Side-chain changes in a nanobody against a Pseudomonas colicin D immunity domain protein

The starting design is a 120-residue nanobody that lies against a helical face of a colicin D immunity protein domain-containing protein from Pseudomonas. All structures and binding effects described here are computed, and none has been measured.

Target sequence: MTIDNLIEHLDRFVSGSNISVQWAKDTETLLDEIEENEGFGKFENLFDELQEKLSLYRPGGGDHLIDEFEMKLFCLRVVSALLEER

Starting nanobody: QVQLQESGGGLVQPGGSLRLSCAASGFSISEDVMSWVRQAPGEGREWVSSIIVDGSIIYYADSVKGRFTIARDNVKNTLYLLMDSLKSDDTAVYYCARTYIEGSVFKISWGQGTQVTVSS

Modelled complex:
């Protein structure tokens, strides 16, 4: 999987209606595949933080959890950072 | 000090239009992710639209796509939301938000909000 595929996956989450925990699990899988195939390279800190936030993501939130609103804003920051580093 | 100040809200009939403004100081809006967020009475916050730092990528929530337009003026350091075809469901306080990473910490700065009321 490529970073472009990750961007498309994040874009669909931000813009669309699929806010399920399964989206977060799929995103974790994409990150694992990127790391296995290419490594994170210069995005190591960014992707480590994304992995941490995905592990805390639950629609509707909760104590010490991240809701869909916060996750969308973080995903937008990630996409922006990835695009700036091209 | 970072400050965001929204203006341009008001009372409008369904089908009407409004332009919201968000004047920013203490940072350049061209360097951060800028967003519009709204909160209806008794409801959670809802993301509306964002513009990415490079300016070429713009996002809209499905509920506003085709009706709302986000724009920025880097010279005036001001973010805009042009709202057309307004519906009662668009009634909310609208906030401008800046999202950024500082010292490896994700941060959000908020404005004070501007009320939009769409009333038949």
């Amino acid at each position: 999987m490529t970073i472009d595929n990750l961007i498309e996956h994040l874009d669909r989450f931000v813009s669309g209606s699929n806010i399920s925990v399964q989206w977060a699990k799929d995103t974790e899988t994409l990150l694992d595949e990127i790391e296995e195939n290419e490594g994170f390279g210069k995005f190591e800190n960014l992707f480590d933080e994304l992995q941490e936030k995905l592990s805390l993501y639950r629609p509707g939130g909760g104590d010490h959890l991240i809701d869909e609103f916060e996750m969308k804003l973080f995903c937008l920051r990630v996409v922006s950072a990835l695009l700036e580093e091209r | 000090q970072v400050q965001l100040q929204e203006s341009g809200g008001g009372l409008v009939q369904p089908g009407g239009s409004l332009r919201l403004s968000c004047a920013a100081s203490g940072f350049s809006i061209s360097e951060d992710v800028m967003s519009w967020v709204r909160q209806a009475p008794g409801e959670g916050r809802e993301w509306v639209s964002s513009i990415i730092v490079d300016g070429s990528i713009i996002y809209y929530a499905d509920s506003v796509k085709g009706r709302f337009t986000i724009a920025r003026d880097n010279v005036k350091n001001t973010l805009y939301l042009l709202m057309d075809s307004l519906k009662s469901d668009d009634t909310a306080v609208y906030y401008c938000a800046r999202t950024y990473i500082e010292g490896s910490v994700f941060k959000i700065s908020w404005g004070q909000g501007t009320q939009v009321t769409v009333s038949s």

Residues are numbered sequentially along each chain, without an antibody numbering scheme. The nanobody's framework supplies much of the interface: V37, R45 and W110 gather around target F69, while W47 rests on target V14 and L76. V33 in CDR1 meets target L76 and R77. In CDR2, S50 touches target L76, I52 lies against V79 and S80, and Y59 contacts L76 and hydrogen-bonds to D11. From CDR3, T99 and I108 reach target L73, I101 meets R77, and F106 sits among K53, L73, F74 and R77. Each mutant is made from, and compared with, the best design so far, called the incumbent.

The first mutant, I108V in CDR3, leaves predicted affinity about the same. Isoleucine rests against target L73, whereas valine, one carbon smaller, only grazes it. That extra carbon seems to contribute little, and the starting design remains the incumbent.

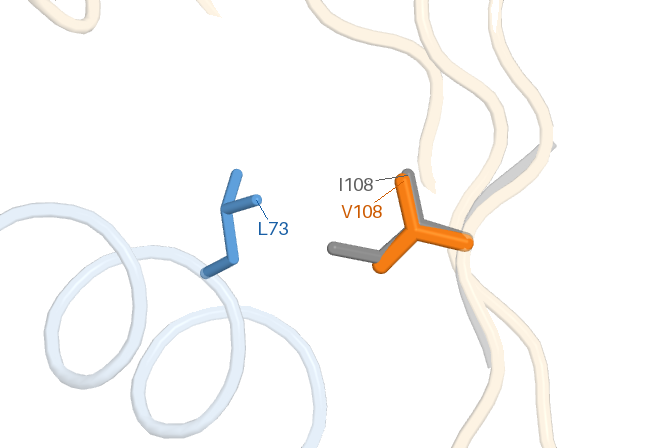
I108V beside target L73, with the old side chain in gray, the new one in orange and the target in blue. Only one of the repeated predictions is pictured each time, with dashes for its possible hydrogen bonds; some don't hold up in repeat predictions, and the text doesn't count them.

T99R, also in CDR3, is predicted to diminish binding. Threonine touches target L73, but the arginine mutant has no reliable modelled placement, so its contacts cannot explain the loss. A long, positive side chain may fit poorly near the target's leucines and R77. T99 stays.

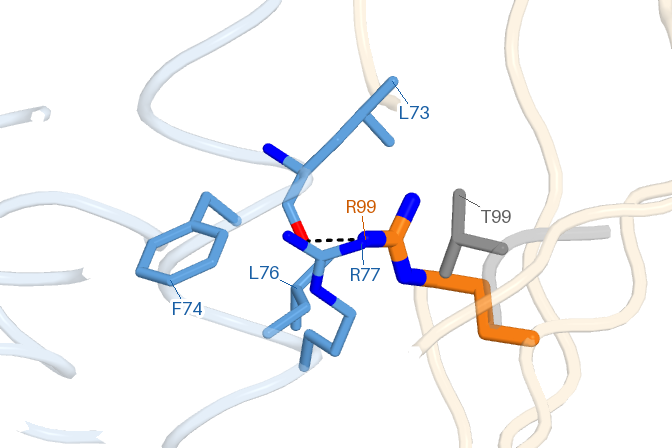
T99R with target L73, F74, L76 and R77.

With Y59Q in CDR2, predicted affinity is lower. Tyrosine offers a hydrogen bond to target D11 and a ring that lies against D11 and L76. How the glutamine mutant sits is uncertain, so it is only an inference that a flexible amide cannot do both jobs. The change is dropped.

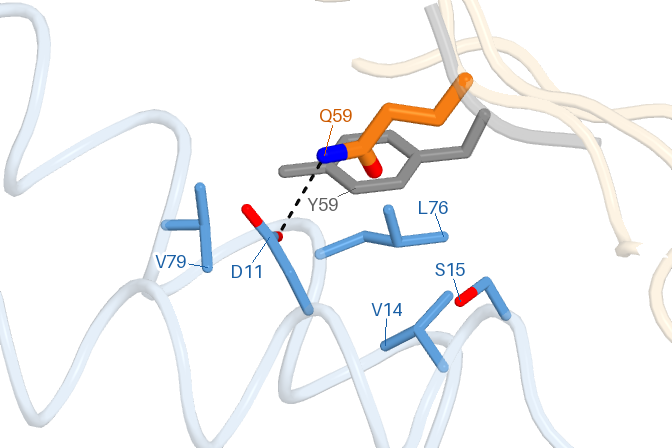
Y59Q with target D11, V14, S15, L76 and V79.

S104R in CDR3 makes little difference to predicted binding. Serine just brushes target E49, while arginine settles against N45. The new contact brings no evident benefit, and serine is retained.

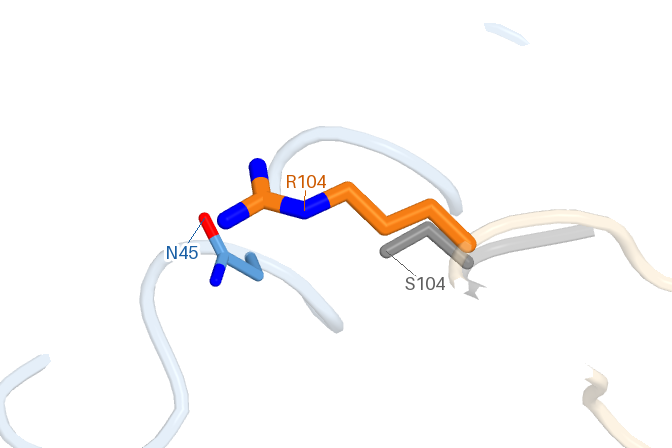
S104R next to target N45.

V105R, at the next position, is predicted to boost binding greatly. Valine has no lasting contact with the target, but arginine lies along target E49 and forms salt bridges with both E49 and E52. Its length and positive charge suit this acidic pair, which probably explains the gain. Other contacts shift too: binder T99 gains target R77, binder F106 trades L73 for L46 and E49, and binder W47 and S50 lose L76. This mutant becomes the incumbent.

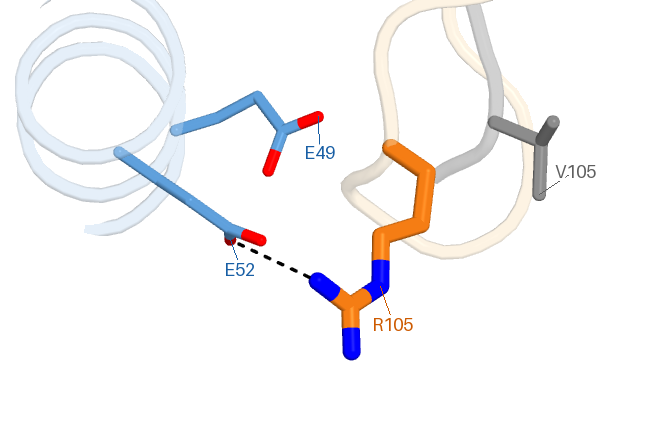
V105R with target E49 and E52.

Y59M makes the nanobody far less likely to bind, by the model. Methionine touches target D11, V14 and L76 but cannot replace tyrosine's hydrogen bond to D11. Binder W47 and S50 regain target L76 and binder D62 forms a backbone hydrogen bond with S15, while contacts with target F69, R77 and L46 are lost elsewhere. Together with Y59Q, this suggests that the position needs a ring and hydroxyl together. Y59 is kept.

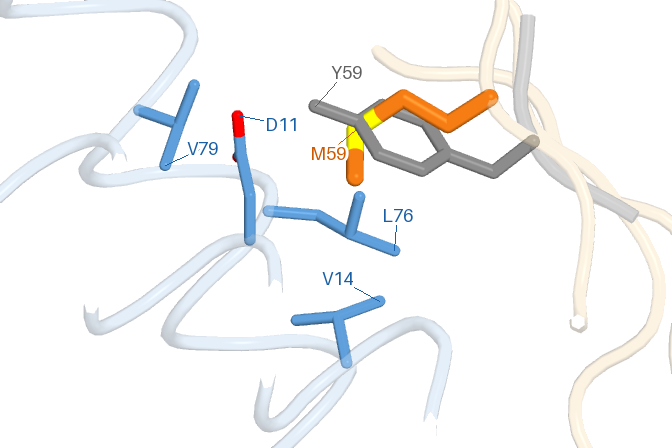
Y59M with target D11, V14, L76 and V79.

Predicted affinity is higher with I52L in CDR2. In the incumbent, isoleucine touches only target S80, whereas leucine reaches both S80 and L76. The neighboring binder V53 also moves from target S80 and L83 toward E84. Leucine and isoleucine are the same size, so the benefit likely comes from branching farther from the backbone. I52L is carried forward with V105R.

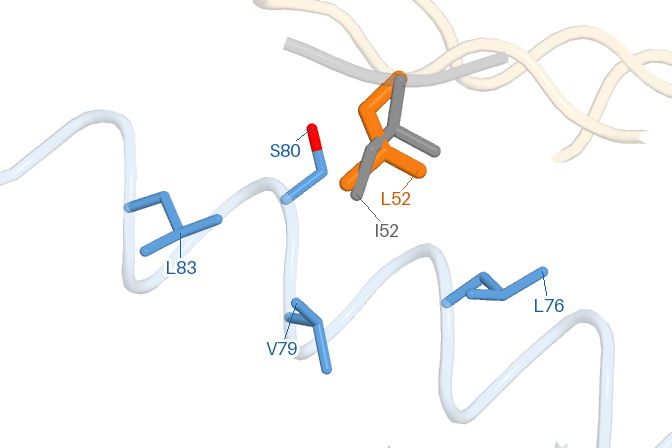
I52L with target L76, V79, S80 and L83.

T99L in CDR3 is expected to help. Both side chains contact target L73 and R77, but leucine presents more nonpolar surface, plausibly a better match for L73 and the hydrocarbon stem of R77. Around it, binder W47 exchanges target V14 for K72, binder S50 gains L76 and binder Y59 gains V14. Binder V33 loses L76, and binder R45 loses a salt bridge to target D67. Given the earlier arginine result, added size alone is an unlikely explanation. T99L joins the incumbent.

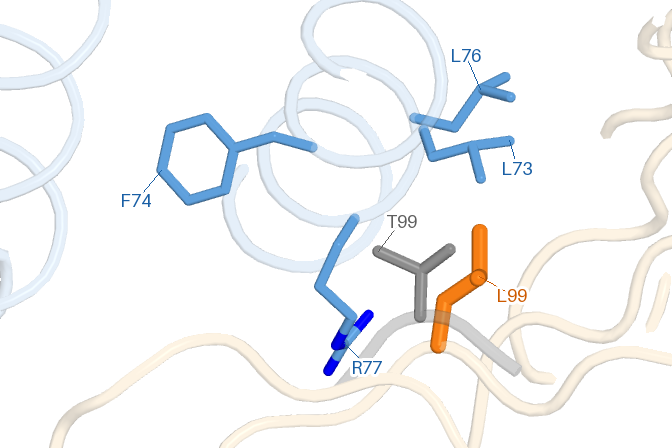
T99L with target L73, F74, L76 and R77.

S104G leaves the modelled affinity essentially level. In the current incumbent, serine hydrogen-bonds to target N45, while glycine makes only glancing contact with N45 and E49. The hydrogen bond appears dispensable, but removing it brings no advantage, so S104 stays.

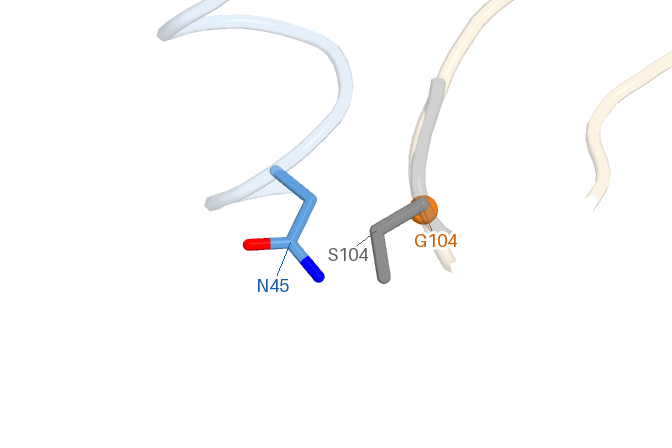
S104G next to target N45.

F106Y in CDR3 is predicted to be neutral. Tyrosine preserves the backbone hydrogen bond to target E49 and the ring contacts with F74 and R77, although both it and binder I108 lose touch with L73. The site seems to tolerate the added hydroxyl without rewarding it, and phenylalanine is retained.

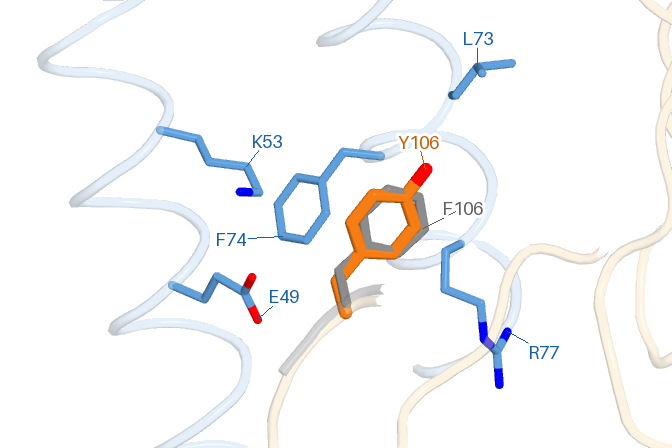
F106Y with target E49, K53, L73, F74 and R77.

The S104T mutant is about as likely to bind as the incumbent, by the model. Threonine still touches target N45 but lacks serine's hydrogen bond, again suggesting that this bond matters little. The incumbent stands.

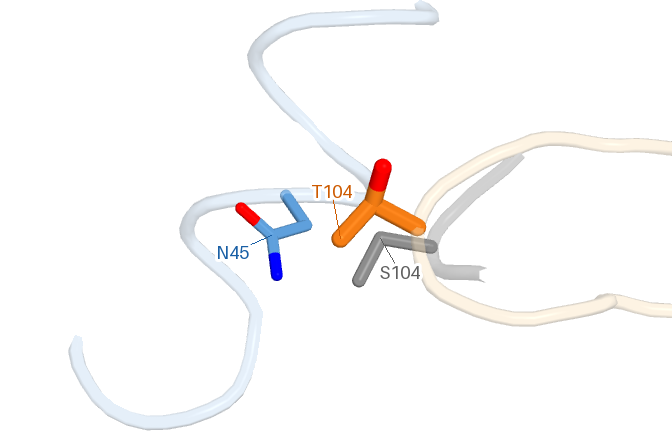
S104T next to target N45.

V33Q in CDR1 is expected to hurt considerably. Valine rests against target R77, while glutamine touches L76 and hydrogen-bonds to the R77 backbone. Binder W47 regains target V14, but CDR2 gives up three interactions: S50 with target L76, Y59 with target V14, and the V53 backbone hydrogen bond to target S80. The longer, polar side chain may unsettle the adjacent loop at a cost that its new bond cannot repay. Valine stays.

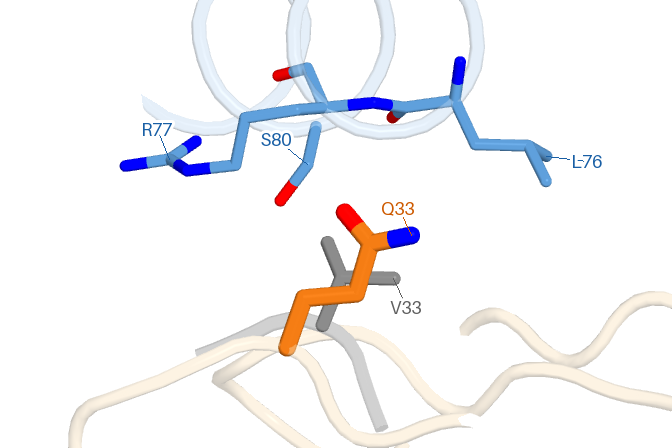
V33Q with target L76, R77 and S80.

Predicted affinity holds steady with S50A in CDR2. Alanine touches target L76 just as serine does, and binder L99 also picks up L76. The serine hydroxyl seems unnecessary here, though the change is not adopted.

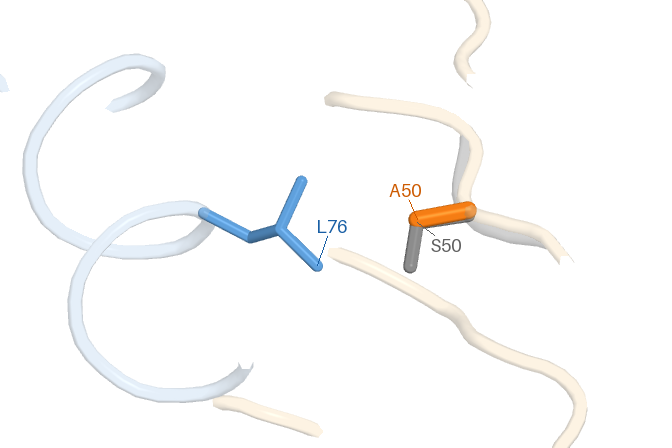
S50A beside target L76.

With F106N, predicted affinity is much lower. Asparagine keeps the backbone hydrogen bond to target E49, adds another to the same residue, and still touches F74 and R77. It loses L73, as does binder I108, and binder W47 shifts from target K72 to V14. Tyrosine lost those same L73 contacts without penalty, so the missing aromatic ring is the likelier cause. The change is discarded.

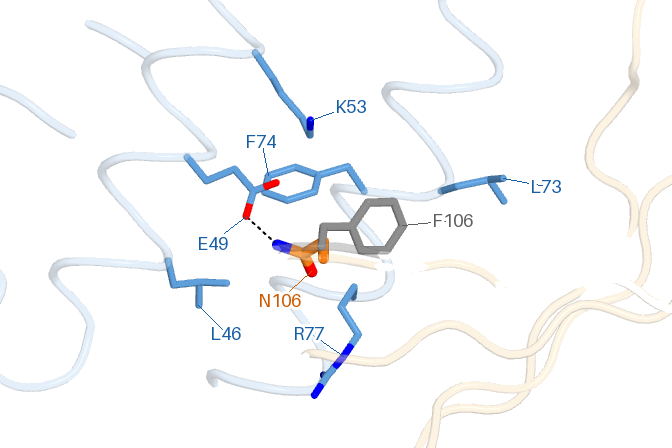
F106N with target L46, E49, K53, L73, F74 and R77.

F106R is predicted to diminish binding sharply. Phenylalanine nestles against target L73, F74 and R77, but the model finds no dependable arrangement for the arginine mutant, leaving no contacts to compare. Losing the ring and bringing a positive charge near target K53 and R77 could both contribute. F106 remains.

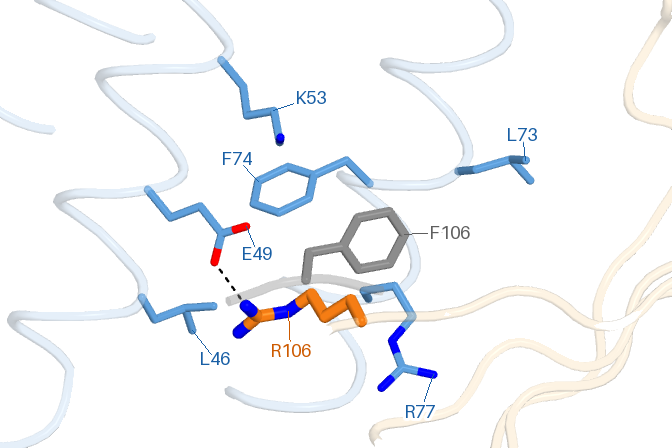
F106R with target L46, E49, K53, L73, F74 and R77.

S104R, now made on the incumbent carrying V105R, I52L and T99L, has no appreciable predicted effect. Arginine lies against target N45 without serine's hydrogen bond, and binder V33 regains target L76. The outcome matches that on the starting design, and serine is kept.

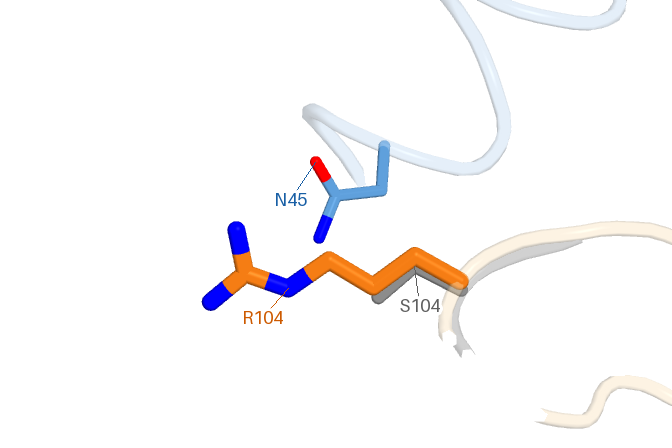
S104R with target N45.

The best design overall carries I52L, T99L and V105R. Its predicted affinity is far higher than that of the starting design, and its interface is modelled with confidence.

Final nanobody: QVQLQESGGGLVQPGGSLRLSCAASGFSISEDVMSWVRQAPGEGREWVSSILVDGSIIYYADSVKGRFTIARDNVKNTLYLLMDSLKSDDTAVYYCARLYIEGSRFKISWGQGTQVTVSS

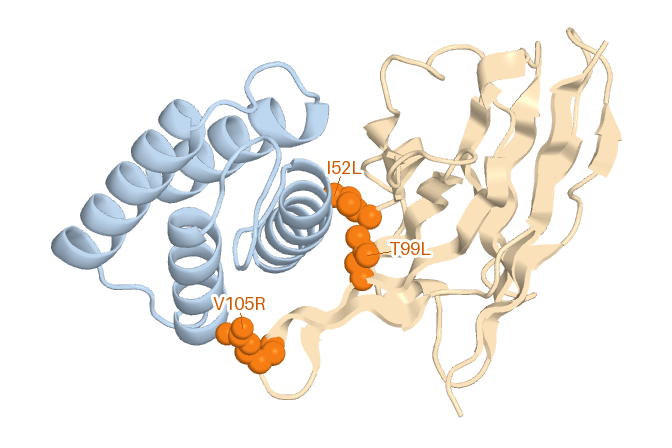
The final complex, with the target in pale blue, the nanobody in pale orange and the side chains from I52L, T99L and V105R as orange spheres.

The predictions favor a binder that covers the target's largely nonpolar helical surface at F69, L73, F74 and L76 and pairs with the acidic residues around it. Framework residues V37, R45, W47 and W110 enclose target F69, although their individual importance is untested. Binder position 105 does best with arginine reaching target E49 and E52, the largest predicted gain. Leucine is favored at binder 52, near target S80, and at binder 99, against L73 and R77. Binder 106 calls for an aromatic ring, either phenylalanine or tyrosine, binder 59 for a tyrosine that hydrogen-bonds to target D11, and binder 33 for a compact nonpolar residue such as valine.

Other binder positions are more forgiving: 104 accepts serine, glycine, threonine or arginine, 50 accepts serine or alanine, and 108 accepts isoleucine or valine. The predictions argue against arginine at 99 or 106, glutamine or methionine at 59, and trading the nonpolar side chains at 33 or 106 for amides, even when those amides make new hydrogen bonds.